The target was the translesion error-prone DNA polymerase V autoproteolytic subunit.

Target sequence: MDGEDFFGAAYKGSKQFTQQQVKTANATGFGAAADDYAERGIDLNEQLIKNKPATFFFKMKGDAMQQAGIFDGDILIVDRSLKLVNGKIIVAVLNGELLVRRFHKNFSSAFLIPENTRYKPVNLAEFSDFKVWGVVVHSIRSFEKLI

Starting nanobody sequence: EVQLVESGGGLVQPGGSLRLSCAASGRDISTWLLAWYRQAPGKGRELVAGIDTGGSTTYADSVKGRFTISRDNAKNTLYLQMNSLRPEDTAVYYCVAEDLNDYIGARIRGKPKFYWGQGTLVTVSS

A model of the two together, with the target as the first chain:
């Protein structure tokens, strides 16, 4: 049951969302603000998801990536079709456990790097079971439940 | 399949220069770690220079300041500019690659899978 285990929620598609233009009668602050937003027609699925069959959602746990702007409870958008290059933020499986870290490898070394000085880089040479699950492309933070 | 072909080796006098090339085929190299190794007669293979996917370089102490590694991903080619050559630089030079995309979706077990060229001989002699 290794290797291809599912860890996140797969993208299943959603309804398109298009903001309708708001009719303005008085051309004041309301009309101007509504016109600004109505003119763009934003669908976040189309903006944020580039390869739908390869896209998965994870919930961030902990603060190891805080200095990269990824916080506990964030929704991560992870793309399994993207190429891995140094400097990408990845979801890794390390000895059966999930980590979100910045990836860096050369011929002599391989590290999973936190974006928080309270944590130490993980030296992959010290581990026997490591997998790059996918590349993190976005983090979505909700402020509704923050104190 | 992945192939690496070195060229540019030859005989050169001490203090001279050579430029080695390594043409890759079979895959786009943008996700590859690339390196030059060399093997002098009677000795083991040693890392000479490496370059990662973002262009960061490393060098053996013995060649630092004299050799320059570079890559051209559009041409699928790795280069080694060798200046101020010394007799101790005489060796067979190998192009070596590791594709980081081989790590996606697979468990890492044992030693990394490296791709090796056949080598090109560099002889530095008066």
């Amino acid at each position: 049951m290794d290797g291809e285990d599912f860890f996140g929620a797969a993208y299943k598609g959603s309804k398109q969302f298009t903001q309708q233009q708001v009719k303005t009668a008085n051309a004041t602050g309301f009309g101007a603000a509504a016109d600004d937003y109505a003119e763009r027609g934003i669908d976040l699925n189309e903006q944020l998801i580039k390869n739908k069959p390869a896209t998965f959602f994870f919930k961030m746990k902990g603060d190891a990536m805080q200095q990269a702007g990824i916080f506990d409870g964030d929704i991560l958008i992870v793309d399994r079709s993207l190429k891995l290059v140094n400097g990408k933020i990845i979801v890794a499986v390390l000895n059966g456990e999930l980590l979100v870290r910045r990836f860096h490898k050369n011929f002599s070394s391989a590290f999973l790097i936190p974006e928080n000085t309270r944590y130490k880089p993980v030296n992959l040479a010290e581990f026997s079971d490591f997998k790059v699950w996918g590349v993190v492309v976005h983090s979505i933070r909700s402020f509704e439940k923050l104190i | 399949e992945v192939q690496l072909v070195e060229s540019g080796g030859g005989l050169v006098q001490p203090g001279g220069s050579l430029r080695l090339s390594c043409a890759a085929s079979g895959r786009d190299i943008s996700t590859w770690l690339l390196a030059w190794y060399r093997q002098a007669p009677g000795k083991g293979r040693e890392l000479v220079a490496g370059i990662d996917t973002g262009g960061s370089t490393t060098y053996a102490d013995s060649v630092k300041g004299r050799f320059t590694i570079s890559r051209d991903n559009a041409k699928n080619t790795l280069y080694l500019q060798m200046n101020s050559l010394r007799p101790e630089d005489t060796a067979v030079y190998y192009c070596v690659a590791e594709d980081l995309n081989d790590y996606i979706g697979a468990r890492i077990r044992g030693k990394p899978k490296f791709y090796w060229g056949q080598g090109t001989l560099v002889t530095v002699s008066s």

Every structure and outcome here was predicted by computer, and none was measured in an experiment.

Trial 1 changed binder Asp52 to His in CDR2, where the aspartate hydrogen-bonded to target Asn86. The variant ranked worse than the starting design, which remained the incumbent. Its placement on the target was too uncertain to read contacts from, although a bulkier ring might have disturbed that hydrogen bond.

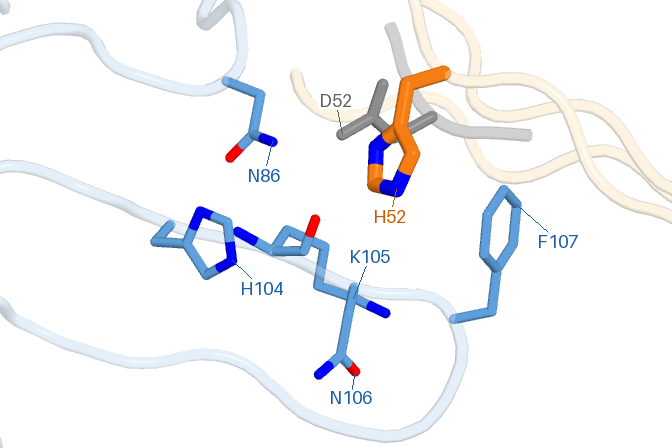
Binder Asp52 (gray) to His (orange), with target Asn86 and His104 through Phe107 (blue). In every panel, a dashed line is a polar contact in that particular model; the discussion ignores those that don't recur across predictions.

Trial 2 changed Thr58 to Glu, also in CDR2. The threonine only grazed target Asn106. This variant ranked far better and became the incumbent. Glu58 lay against target Asn106 and Phe107 and hydrogen-bonded to the backbone of Phe107 and Ser108, as well as to the Ser108 side chain. Binder framework residues Tyr37 and Leu47 also gained contact with Phe107. The longer side chain probably brought a carboxylate within reach of this target loop's hydrogen-bond donors.

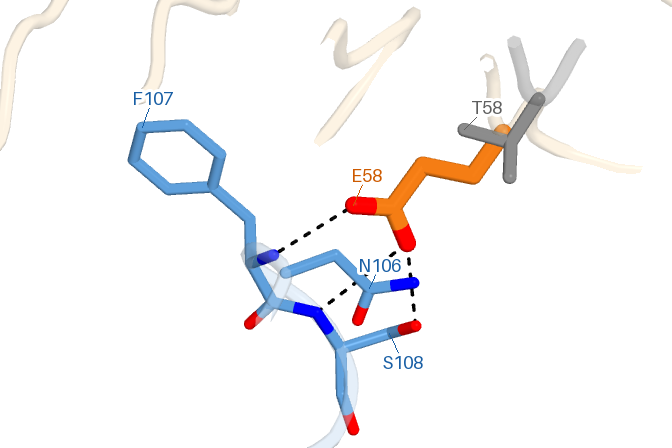
Binder Thr58 to Glu, with target Asn106, Phe107 and Ser108.

Trial 3 changed Glu58 to Tyr, replacing the binder's link to target Asn106, Phe107 and Ser108. The result was a far poorer predicted binder. Tyr58 found no lasting contact, and binder Tyr37 and Leu47 lost Phe107. Length alone was apparently not enough, since a phenol cannot accept hydrogen bonds as a carboxylate does.

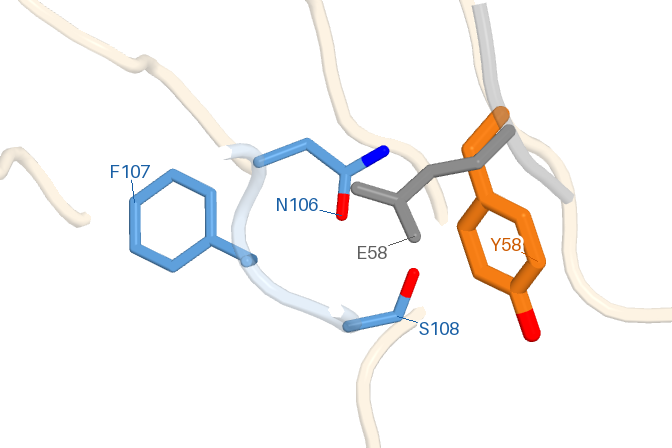
Binder Glu58 to Tyr, with target Asn106, Phe107 and Ser108.

Trial 4 changed Leu100 to Ile in CDR3, where the leucine rested on target Leu84, Val85 and Phe103. The change was computed to be unfavorable. Ile100 kept the first two contacts but exchanged Phe103 for target Lys105, and binder Asp28 lost its salt bridge to target Lys83. Branching nearer the backbone may have kept the side chain from reaching the aromatic ring.

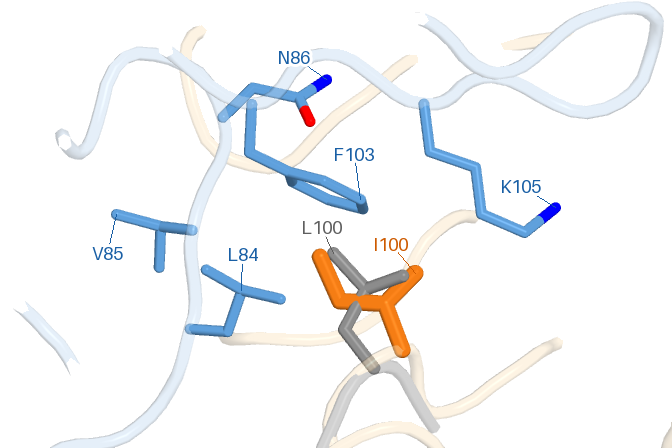
Binder Leu100 to Ile, with target Leu84, Val85, Phe103 and Lys105.

Trial 5 changed Ile108 to Ala, at a CDR3 position with no persistent target contact in the incumbent. The ranking was essentially unchanged, and the isoleucine stayed. Ala108 touched target Lys131, while packing was lost between binder Glu58 and target Phe107 and between binder Asn101 and target Lys83. The larger side chain seemed dispensable.

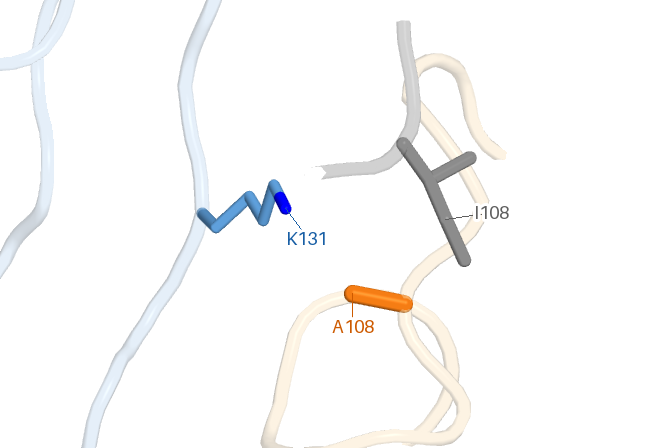
Binder Ile108 to Ala near target Lys131, with the earlier binder superimposed on the new pose.

Trial 6 changed Thr53 to Ala in CDR2. The threonine sat against target Val85 and hydrogen-bonded to the backbone of Asn86. The variant was a better predicted binder, so Ala53 joined Glu58 in the incumbent. The alanine only brushed Val85, binder Asp28 lost its salt bridge to target Lys83, and binder Val96 eased away from target Phe107. These losses did not explain the improvement.

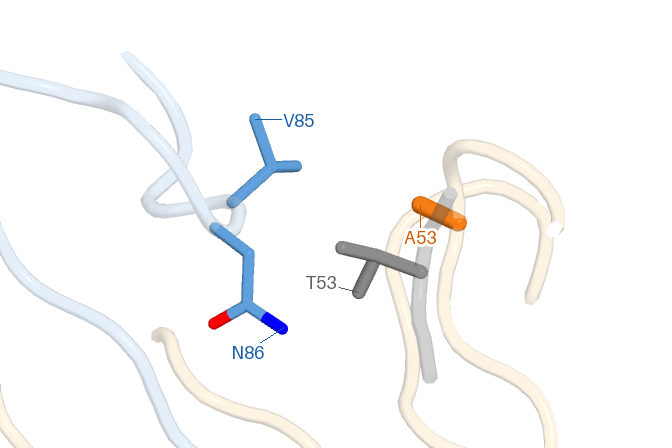
Binder Thr53 to Ala, with target Val85 and Asn86.

Trial 7 changed Val96 to Gly at the base of CDR3, where the valine now made only marginal contact with target Phe107. The change was computed to be strongly unfavorable. Gly96 had no stable target contact. Binder Leu33 and Glu58 lost their packing with target Asn106, as did binder Tyr37 with Phe107, despite new contacts with target Lys105 and Phe103. Valine may have supported the surrounding binding surface in a way that flexible glycine could not.

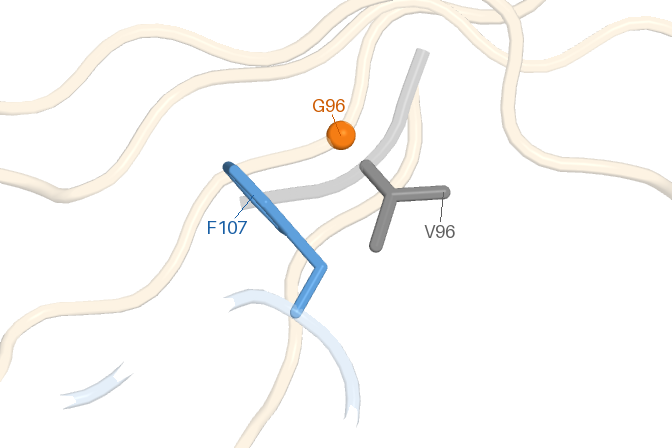
Binder Val96 to Gly, with target Phe107.

Trial 8 changed Tyr103 to Phe in CDR3. The tyrosine lay against target Lys105, Phe130 and Val132 and shared a backbone hydrogen bond with Val132. The two designs ranked about equally, and the tyrosine was retained. Phenylalanine reproduced all these contacts, suggesting that the hydroxyl contributed little.

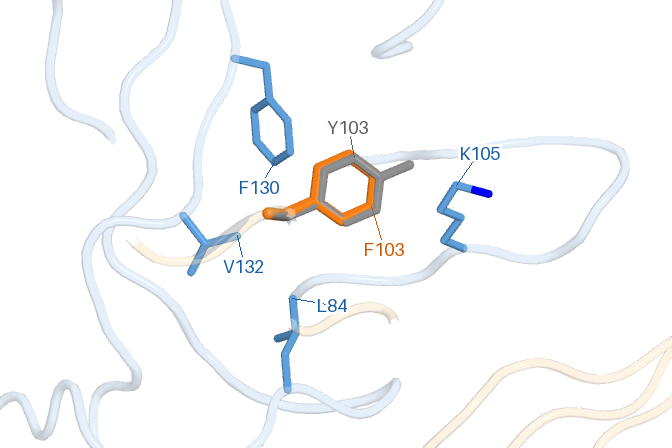
Binder Tyr103 to Phe, with target Leu84, Lys105, Phe130 and Val132.

Trial 9 changed binder Asp52 to Leu, again replacing the hydrogen-bond partner of target Asn86. The variant ranked far worse. No reliable arrangement of the complex emerged, so its contacts were unknown. Taken with the histidine result, this suggested a preference for a small, polar, perhaps specifically acidic side chain.

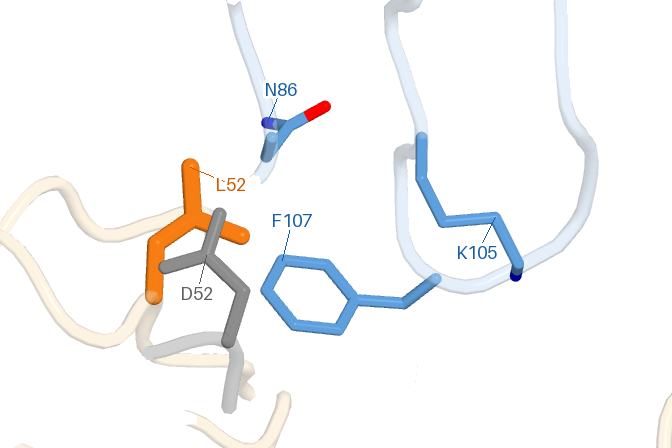
Binder Asp52 to Leu, with target Asn86, Lys105 and Phe107.

Trial 10 changed Arg107 to His in CDR3, where the arginine formed a salt bridge with target Asp129. The change was computed to be roughly neutral and was not carried forward. Histidine touched Asp129 and hydrogen-bonded to it. Either one polar contact substituted for the other, or neither mattered much.

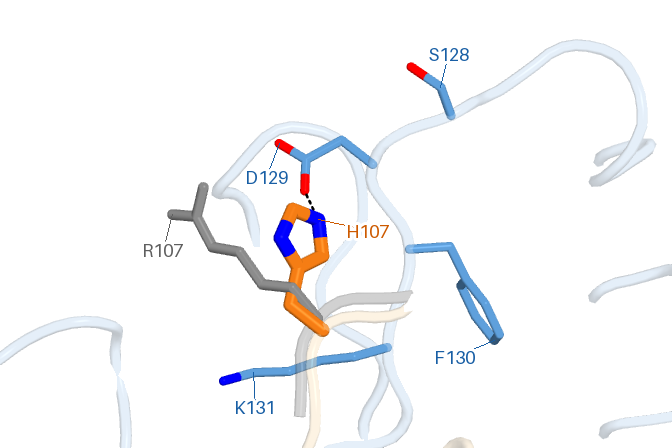
Binder Arg107 to His, with target Ser128 through Lys131.

Trial 11 changed binder Leu100 to Ile again, now with Ala53 present. Here the leucine contacted target Leu84, Phe103 and Lys105. The variant ranked worse. Ile100 retained only Leu84, although binder Val96 gained packing with target Phe107 and binder Arg107 with target Asp129. Both isoleucine trials lost the contact with target Phe103, which pointed to shape mattering as well as hydrophobicity.

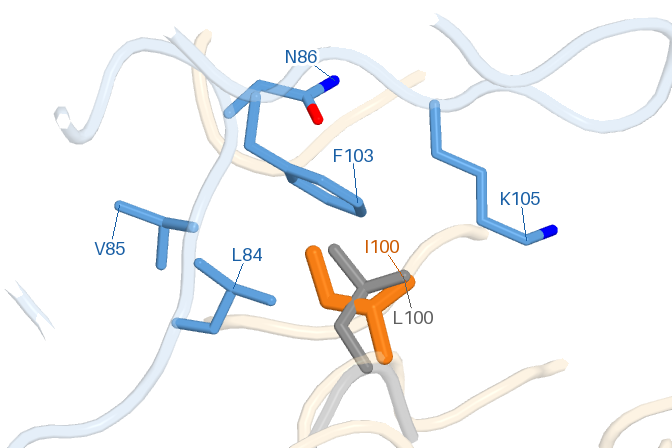
Binder Leu100 to Ile, with target Leu84 through Asn86, Phe103 and Lys105.

Trial 12 changed Gly50 to Leu in CDR2, where the glycine lay just within reach of target Phe107. This gave a far poorer predicted binder. Leu50 pressed against target Asn106 and Phe107, and other contacts appeared, including a hydrogen bond from binder Glu58 to target His104. However, Glu58 lost Asn106 and its bond to the Phe107 backbone, and binder Leu47 lost Phe107. The added bulk probably displaced more valuable contacts than it supplied.

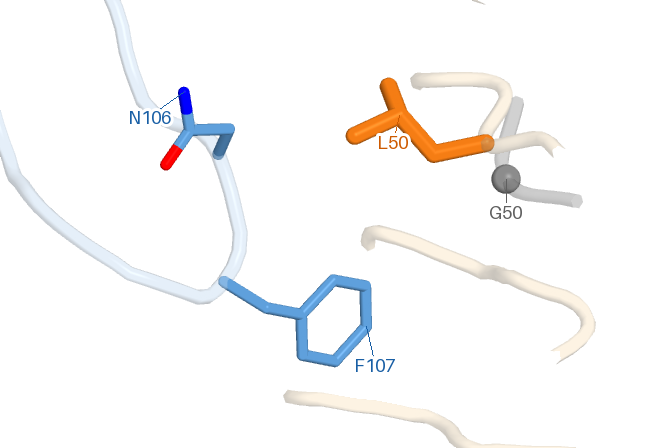
Binder Gly50 to Leu, with target Asn106 and Phe107.

Trial 13 changed Ile104 to Phe in CDR3, where the isoleucine touched target Leu84 and Val132. The change was computed to be favorable and entered the incumbent. Phe104 kept both contacts and extended along the target strand to Trp133 and Gly134. The broader coverage by the ring apparently outweighed the loss of a backbone hydrogen bond between binder Gly105 and target Val132.

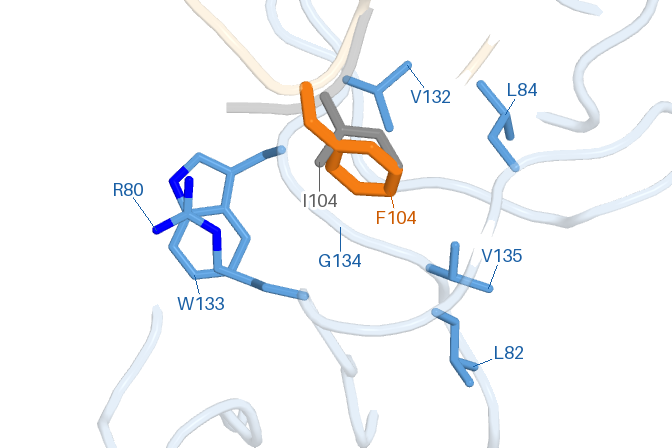
Binder Ile104 to Phe, with target Leu84 and Val132 through Val135.

Trial 14 changed Phe114 to Leu, late in CDR3, where the ring met target Phe107. The variant ranked about level with the incumbent, which kept its phenylalanine. Leu114 only skimmed Phe107, so this particular aromatic contact probably added little.

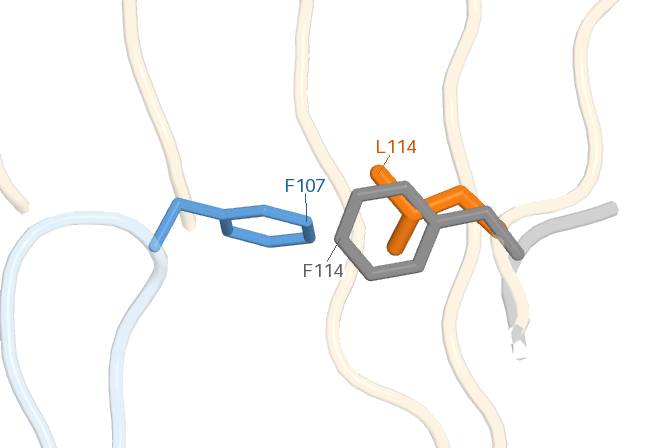
Binder Phe114 to Leu, with target Phe107.

Trial 15 changed binder Phe104 to Leu. The ring had covered target Leu84, Val132, Trp133 and Gly134. The variant was a poorer predicted binder. Leucine reached only Leu84 and Val132, much as isoleucine had. Elsewhere, binder Ala53 lost target Val85 and binder Glu98 gained target Phe107. The comparison supported the idea that the ring's extra reach was useful.

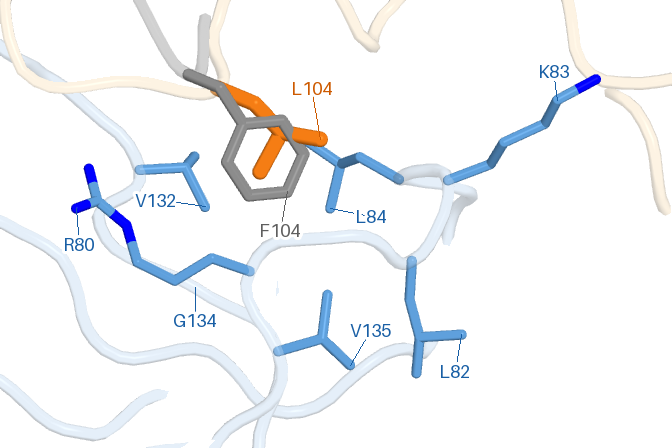
Binder Phe104 to Leu, with target Leu84, Val132 and Gly134.

Trial 16 changed binder Phe104 to Asp, at the same patch of target Leu84 and Val132 through Gly134. The variant ranked far worse. Asp104 made no consistent contact, and neighboring binder Tyr103 lost target Lys105, Phe130 and its backbone bond to Val132. New packing by binder Asn101 and Ile108 did not compensate. A short, charged side chain was presumably costly to bury against this largely nonpolar surface.

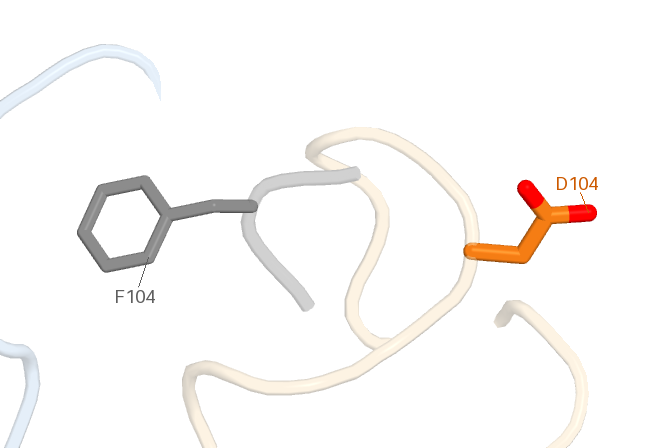
Binder Phe104 to Asp, with the earlier binder superimposed on the new pose and no target residue near enough to draw.

Trial 17 changed binder Gly50 to Trp, at the position lightly touching target Phe107. The change was computed to be strongly unfavorable. Trp50 contacted target Asn106 and Phe107, and binder Tyr103 gained target Ala110. However, binder Leu33 lost target Lys105 and Asn106, and binder Glu58 also lost Asn106. Like leucine, tryptophan seemed to occupy space that the target loop needed.

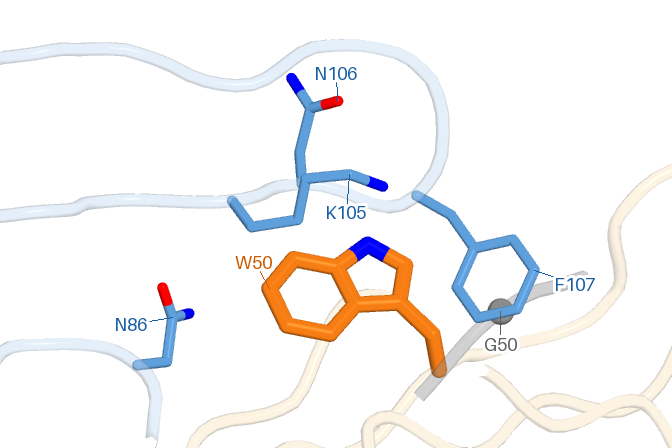
Binder Gly50 to Trp, with target Asn86 and Lys105 through Phe107.

The best design of the series combined Thr53 to Ala, Thr58 to Glu and Ile104 to Phe. It ranked far better than the start, and its interface was predicted with confidence.

Final nanobody sequence: EVQLVESGGGLVQPGGSLRLSCAASGRDISTWLLAWYRQAPGKGRELVAGIDAGGSTEYADSVKGRFTISRDNAKNTLYLQMNSLRPEDTAVYYCVAEDLNDYFGARIRGKPKFYWGQGTLVTVSS

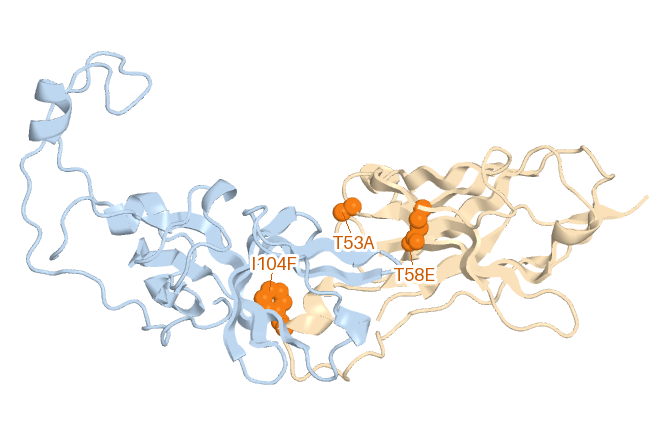
The final complex, with the target in pale blue, the binder in pale orange and the side chains that differ from the start as orange spheres.

Overall, the predictions favored a binder that engaged two neighboring parts of the target. One was the loop around target Phe107, a residue surrounded by binder Leu33, Ala35, Tyr37, Leu47 and Phe114. Here the preferred binder had glutamate at 58 to hydrogen-bond with the loop, glycine at 50, probably to leave room, and valine at 96, probably for support. Nearby, binder Glu98 formed a salt bridge with target Lys105, although no trial tested it.

The other part comprised target Leu84 through Asn86 and the strands bearing Phe103 and Val132. There the predictions favored a binder with leucine at 100, phenylalanine at 104, either tyrosine or phenylalanine at 103, and aspartate at 52 facing target Asn86. Alanine was preferred to threonine at 53 for no evident reason, while positions 107, 108 and 114 tolerated the one change tried at each. The choices to avoid, according to the predictions, were bulk at 50, histidine or leucine at 52, tyrosine at 58, glycine at 96, isoleucine at 100, and a smaller or, above all, acidic side chain at 104.